# Interface mutations in a nanobody against a CENPB-type domain

The target is the HTH CENPB-type domain of human Tigger transposable element-derived protein 6.

Target sequence: QRKRMRSALYDDIDKAVFAWFQEIHAKNILVTGSVIRKKALNLANMLGYDNFQASVGWLNRFRDRHGIALKA

Starting nanobody, numbered sequentially along the chain: EVQLVESGGGLVQPGGSLTLSCAASGSTSGIFLTAWYRQAPGKKRELVAGITKDGSSNYMDSVKGRFTISRDNAKNSVYLQMNSLRAEDTAVYYCAALVIDLGMYLYWGQGTLVTVSS

Modelled complex:
């Protein structure tokens, strides 16, 4: 497995999941972190990205990259 | 709902070039990612190249420097320029489009055959 290729493919997943997140938020649909992780993993499987794991660490960085705040 | 039509496949000698086209129709505004996959006989379908809505592209290692993916938004079309073709590039090439709305949906074209042979 090549790190450069894997990084670009994970960027695709990140951007796609954020696009989906924006659509659901525009409709006032609330989702948990576990739902976001599940969506990302399902997308990776659909696209054939075998090594993506949708970890809690990935979720935290996903939220940081996109400015997604957790509100109390 | 999206329909994808591939074209441009054919028989070519090693070292030759081909351009594949993927024309999208239907509800194309939701397309987030368009990608080319290929499947050789007896092999697993594999990702070749992809291009996102924002224009970012990616490639499998074995085709980097030889293949170029591009998009023409006015024609709702994505292209794969294949240069320096090798026998191992022989496969059926499929266009796929990821559409994002409240869900995520992957649409596939019918495939176009590329044969690289002396």
């Amino acid at each position: 497995q090549r790190k450069r290729m894997r990084s670009a493919l994970y960027d695709d997943i990140d951007k796609a999941v954020f696009a989906w997140f924006q659509e659901i938020h525009a409709k006032n649909i609330l989702v948990t972190g576990s739902v976001i992780r599940k969506k990302a993993l399902n997308l990776a499987n659909m696209l054939g990205y075998d090594n993506f794991q949708a970890s809690v660490g990935w979720l935290n960085r996903f939220r940081d990259r996109h400015g997604i705040a957790l509100k109390a | 709902e999206v329909q994808l039509v591939e074209s441009g496949g054919g028989l070519v000698q090693p070292g030759g070039s081909l351009t594949l086209s993927c024309a999208a129709s239907g509800s194309t505004s939701g397309i987030f990612l368009t990608a080319w996959y290929r499947q050789a006989p007896g092999k697993k379908r594999e990702l070749v190249a992809g291009i996102t809505k924002d224009g970012s592209s990616n490639y499998m290692d074995s085709v980097k420097g030889r293949f170029t993916i591009s998009r023409d938004n006015a024609k709702n079309s994505v292209y794969l320029q294949m240069n320096s073709l090798r026998a191992e590039d022989t496969a059926v090439y499929y266009c796929a489009a990821l559409v994002i709305d409240l869900g995520m949906y992957l649409y596939w074209g019918q495939g176009t055959l590329v044969t690289v042979s002396s």

All structures and mutational effects described here are computed predictions rather than measurements.

## CDR1 and the target surface around D12

The first mutant is F32W+Y59T. Binder F32 rests against target K15, A16 and A19, while Y59, in CDR2, only grazes target M5. The predicted interaction with the target suffers, so the starting design remains the incumbent. W32 reaches target D12 but leaves A19, and binder S56 loses its hydrogen bond to target K15. The larger ring may fit this helix less well, although Y59T could also contribute.

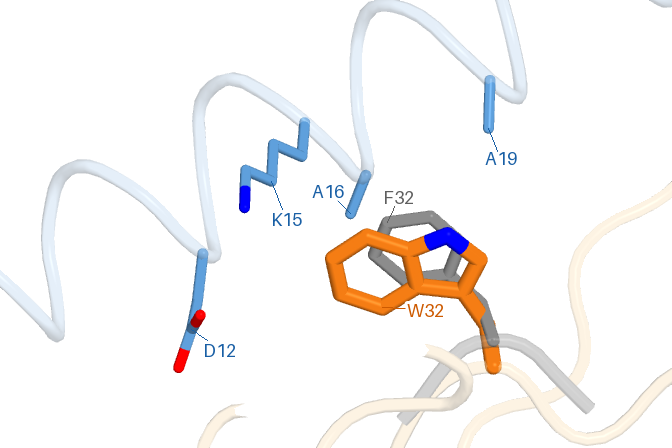
F32W, with the old side chain in gray, the new one in orange, and target D12, K15, A16 and A19 in blue. These views use one predicted model apiece and draw its polar contacts as dashes; the text counts only contacts that most of the models share.

L33R replaces a leucine that contacts target L47. Where this mutation is made, predicted affinity slips slightly, and the incumbent stands. R33 lies against target D12 without forming a salt bridge, and binder Y37, D54 and N58 lose polar contacts. In this setting, accommodating arginine seems to cost more than it returns.

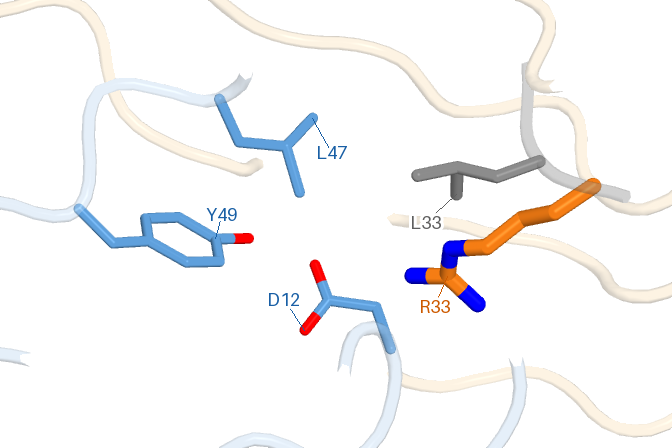
L33R beside target D12, L47 and Y49.

## CDR3 and the patch around target W20

I100W+L106Y enlarges two CDR3 residues: I100 touches target A16, A19 and W20, and L106 touches target M46 and L47. The pair is predicted to be strongly affinity-reducing and is dropped. The mutant cannot be placed reliably on the target, so its contacts offer no explanation. Crowding by either ring is plausible.

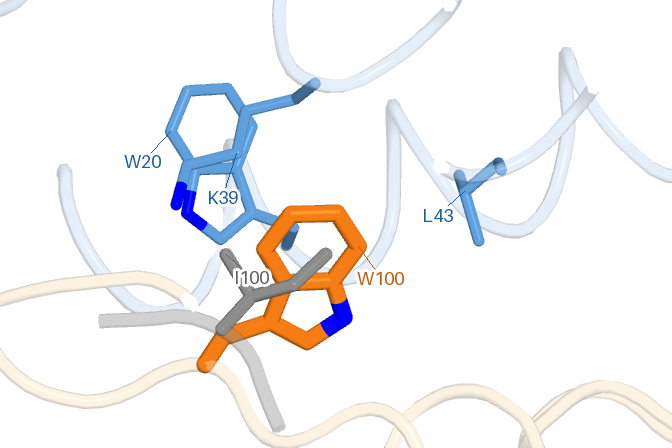
I100W with target W20, K39 and L43, the old binder overlaid on the new pose.

M104F alters a methionine lying among target V17, W20, K39 and L43. The modelled interaction benefits, and this mutant becomes the incumbent. F104 keeps those partners and adds target A16 and M46. A broad, rigid ring probably fills this largely hydrophobic site more completely than flexible methionine does.

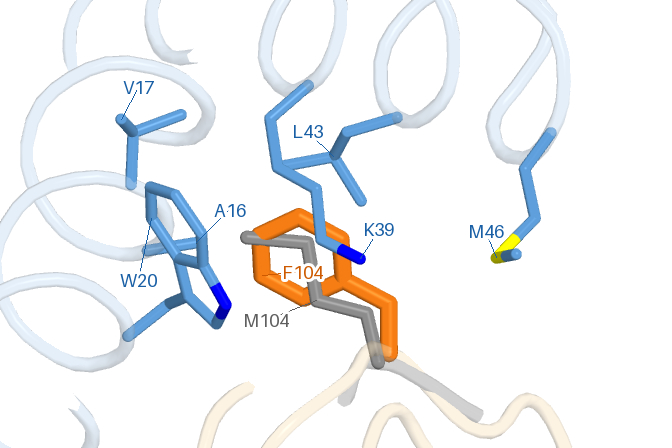
M104F among target A16, V17, W20, K39, L43 and M46.

G103M+F104M reverts that phenylalanine and adds a side chain to G103, which only brushes target W20 and K39. With these mutations, predicted affinity falls sharply, and neither is kept. M104 lacks the ring's contact with target M46, while M103 scarcely reaches target W20. The reversion presumably explains part of the loss, whose size suggests that methionine at 103 carries its own cost.

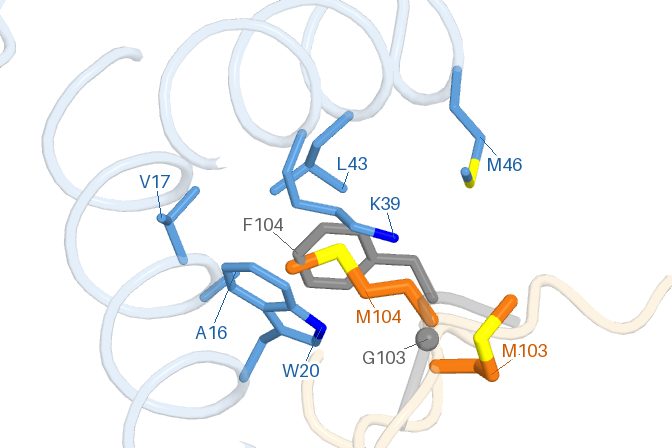
G103M+F104M with target A16, V17, W20, K39, L43 and M46.

## CDR2, CDR3 and the charged rim

In N58K+I100E, the original N58 touches target A8 and L9 and hydrogen-bonds to D12, while I100 sits on target A16, A19 and W20. The combination is computed to be affinity-reducing, leaving the incumbent unchanged. K58 forms a salt bridge with target D12 and hydrogen bonds to Y49 and the L9 backbone. E100, however, loses target A16 and A19 and approaches the like-charged E23. Repulsion and lost nonpolar contact probably outweigh anything lysine adds, though the mutations are not tested separately.

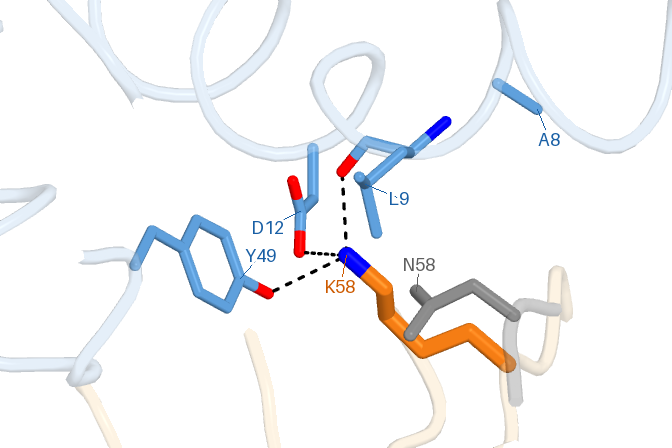
N58K near target A8, L9, D12 and Y49.

G103D+F104A changes both the glycine skirting target W20 and K39 and the ring seated in the hydrophobic patch. The predicted interaction suffers, and the pair is set aside. D103 gains a salt bridge to target K39, but A104 retains only target M46. The ion pair apparently cannot compensate for vacating the patch.

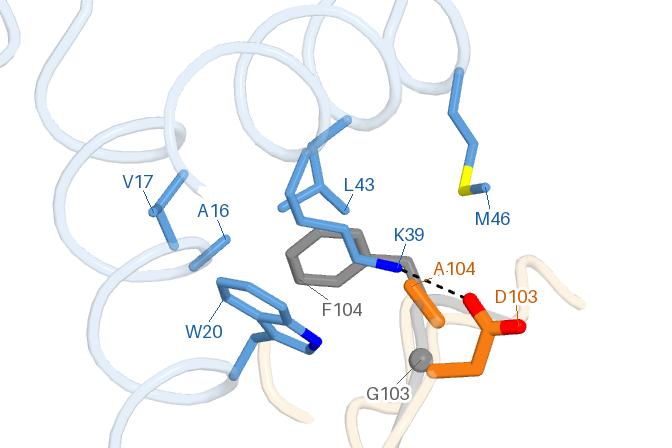
G103D+F104A with target A16, V17, W20, K39, L43 and M46.

T52I replaces a CDR2 threonine in marginal contact with target D12 and K15. Here predicted affinity is essentially preserved, and the incumbent keeps its threonine. I52 settles against target D12, and framework K44 pairs with target D50, but these additions bring no evident advantage.

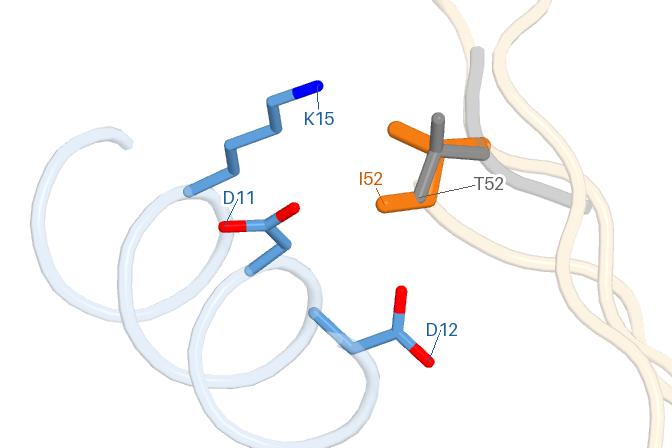
T52I beside target D11, D12 and K15.

## CDR3 along the target helices

L98R puts a charge in place of a leucine resting on target L43. The prediction classes it as strongly affinity-reducing, and leucine stays. No dependable arrangement of the complex emerges. One possible cause is the cost of burying a long, charged side chain against a nonpolar surface.

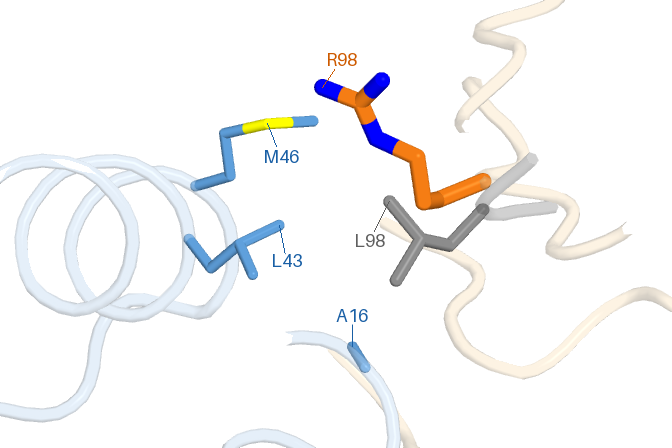
L98R with target A16, L43 and M46.

D101G+L102P removes an aspartate close to the like-charged target E23, together with a leucine that touches target I24 and K27 and hydrogen-bonds through its backbone to W20. The modelled interaction is largely unaffected, and the pair is not adopted. G101 only skims target W20 and E23, while P102 keeps the backbone bond but loses the leucine's side-chain contacts. Relief of repulsion may offset the lost packing.

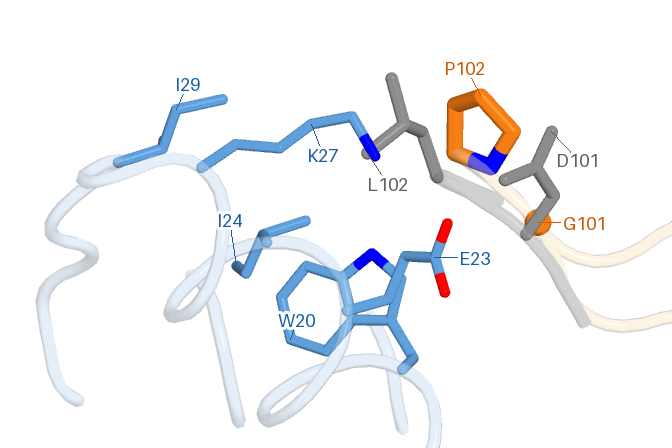
D101G+L102P near target W20, E23, I24, K27 and I29.

L33N+F104Q substitutes amides for the CDR1 leucine on target L47 and the phenylalanine in the hydrophobic patch. Where both are made, expected affinity drops steeply, and the incumbent stands. N33 still touches target L47. Q104 hydrogen-bonds to target K39 and touches M46, but gives up A16, V17, W20 and L43, and the framework contacts around target L47 rearrange. As with alanine, poor coverage of the patch is a likely cause, although L33N may share responsibility.

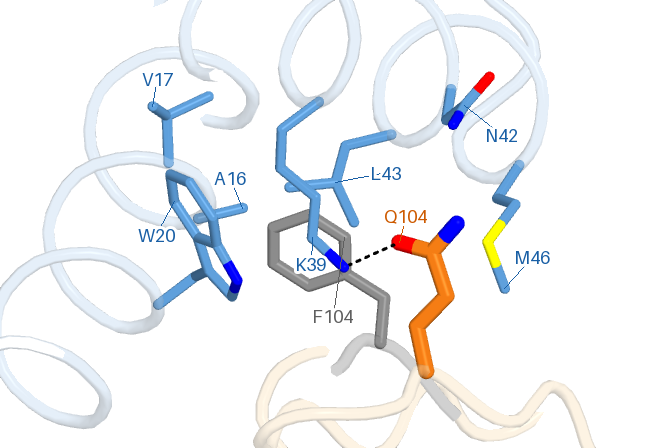
F104Q among target A16, V17, W20, K39, N42, L43 and M46.

## The loops facing target D12, A19 and K39

T52I+I100V revisits the threonine at the edge of target D12 and K15 and shortens the isoleucine on target A16, A19 and W20. This pair is predicted to be affinity-enhancing and joins M104F in the incumbent. I52 contacts target D12 and K15, V100 keeps target A19 and W20, and binder L102 gains target E23. The salt bridge from binder K44 to target D50 also appears again. Since T52I alone is neutral, the gain probably depends on valine, by itself or together with I52. A smaller hydrophobic residue may let the neighbouring loops seat more comfortably.

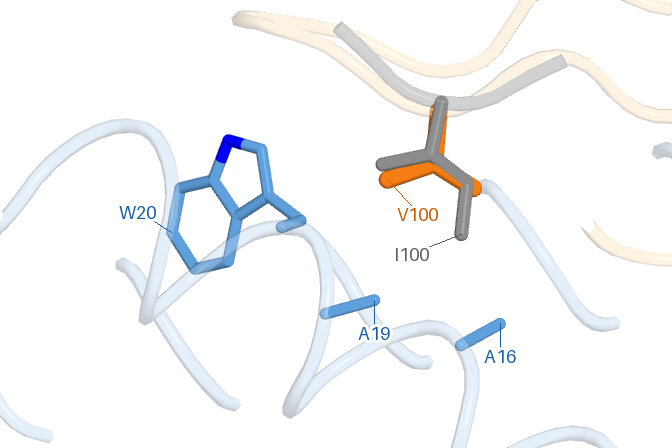
I100V against target A16, A19 and W20.

L33R+G103E introduces charges at the leucine touching target L47 and the glycine bordering target W20 and K39. The predicted interaction benefits, and both mutations enter the incumbent. R33 keeps target L47 and now forms a salt bridge with D12, while E103 forms another with target K39. Charge complementarity is the likely reason, but the credit cannot be divided. L33R made no such bridge in the starting design, so its value seems to depend on the surrounding residues.

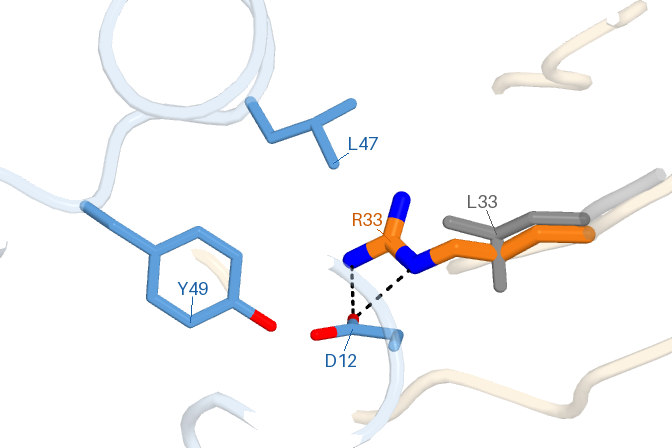
L33R with target D12, L47 and Y49.

I52Y places an aromatic ring where isoleucine leans on target D12. With this mutation, predicted affinity falls markedly, and isoleucine is retained. Y52 touches and hydrogen-bonds to target D12, but binder R33 loses its packing and salt bridge there, and binder F32 loses target A19. Tyrosine appears to displace arginine from their shared partner.

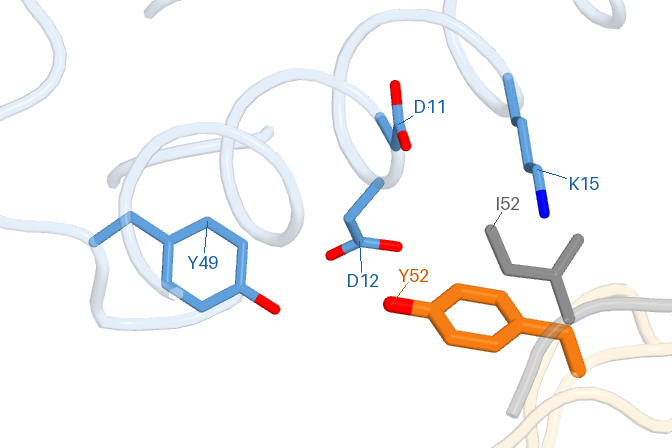
I52Y beside target D11, D12, K15 and Y49.

## The interface as a whole

The best design overall is L33R+T52I+I100V+G103E+M104F. It has a confidently modelled interface and is predicted to bind far better than the starting nanobody.

Final sequence: EVQLVESGGGLVQPGGSLTLSCAASGSTSGIFRTAWYRQAPGKKRELVAGIIKDGSSNYMDSVKGRFTISRDNAKNSVYLQMNSLRAEDTAVYYCAALVVDLEFYLYWGQGTLVTVSS

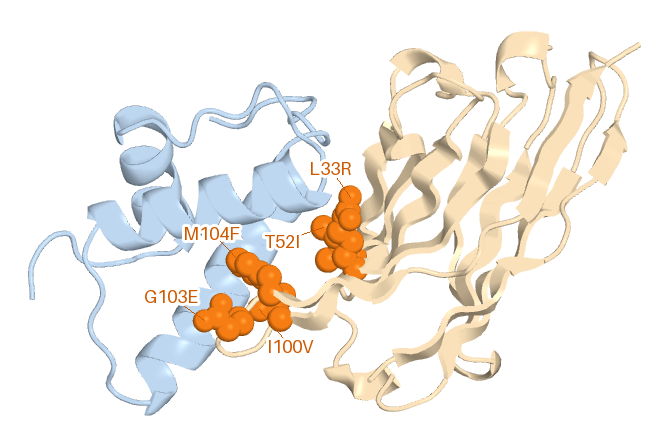
The final complex, with the target in pale blue, the binder in pale orange and the side chains that differ from the start as orange spheres.

The predictions favor a hydrophobic CDR3 over the target patch formed by A16, V17, W20, L43 and M46. At binder position 104, phenylalanine does better than methionine, and the mutants carrying alanine or glutamine lose ground. Position 100 appears to suit a compact nonpolar residue such as valine, with leucines retained at 98 and 106.

Around this core, the predictions favor complementary charges: binder R33 with target D12, E103 with target K39, D54 with target K15, and K44 with target D50. Binder F32 covers target K15, A16 and A19, and a moderate side chain such as isoleucine at 52 leaves room for R33. The changes to avoid are arginine at 98, tyrosine at 52, large aromatics at 100 and 106 together, and probably an acid at 100 or methionine at 103. A new polar contact seems most useful when it leaves the hydrophobic packing and neighbouring salt bridges intact.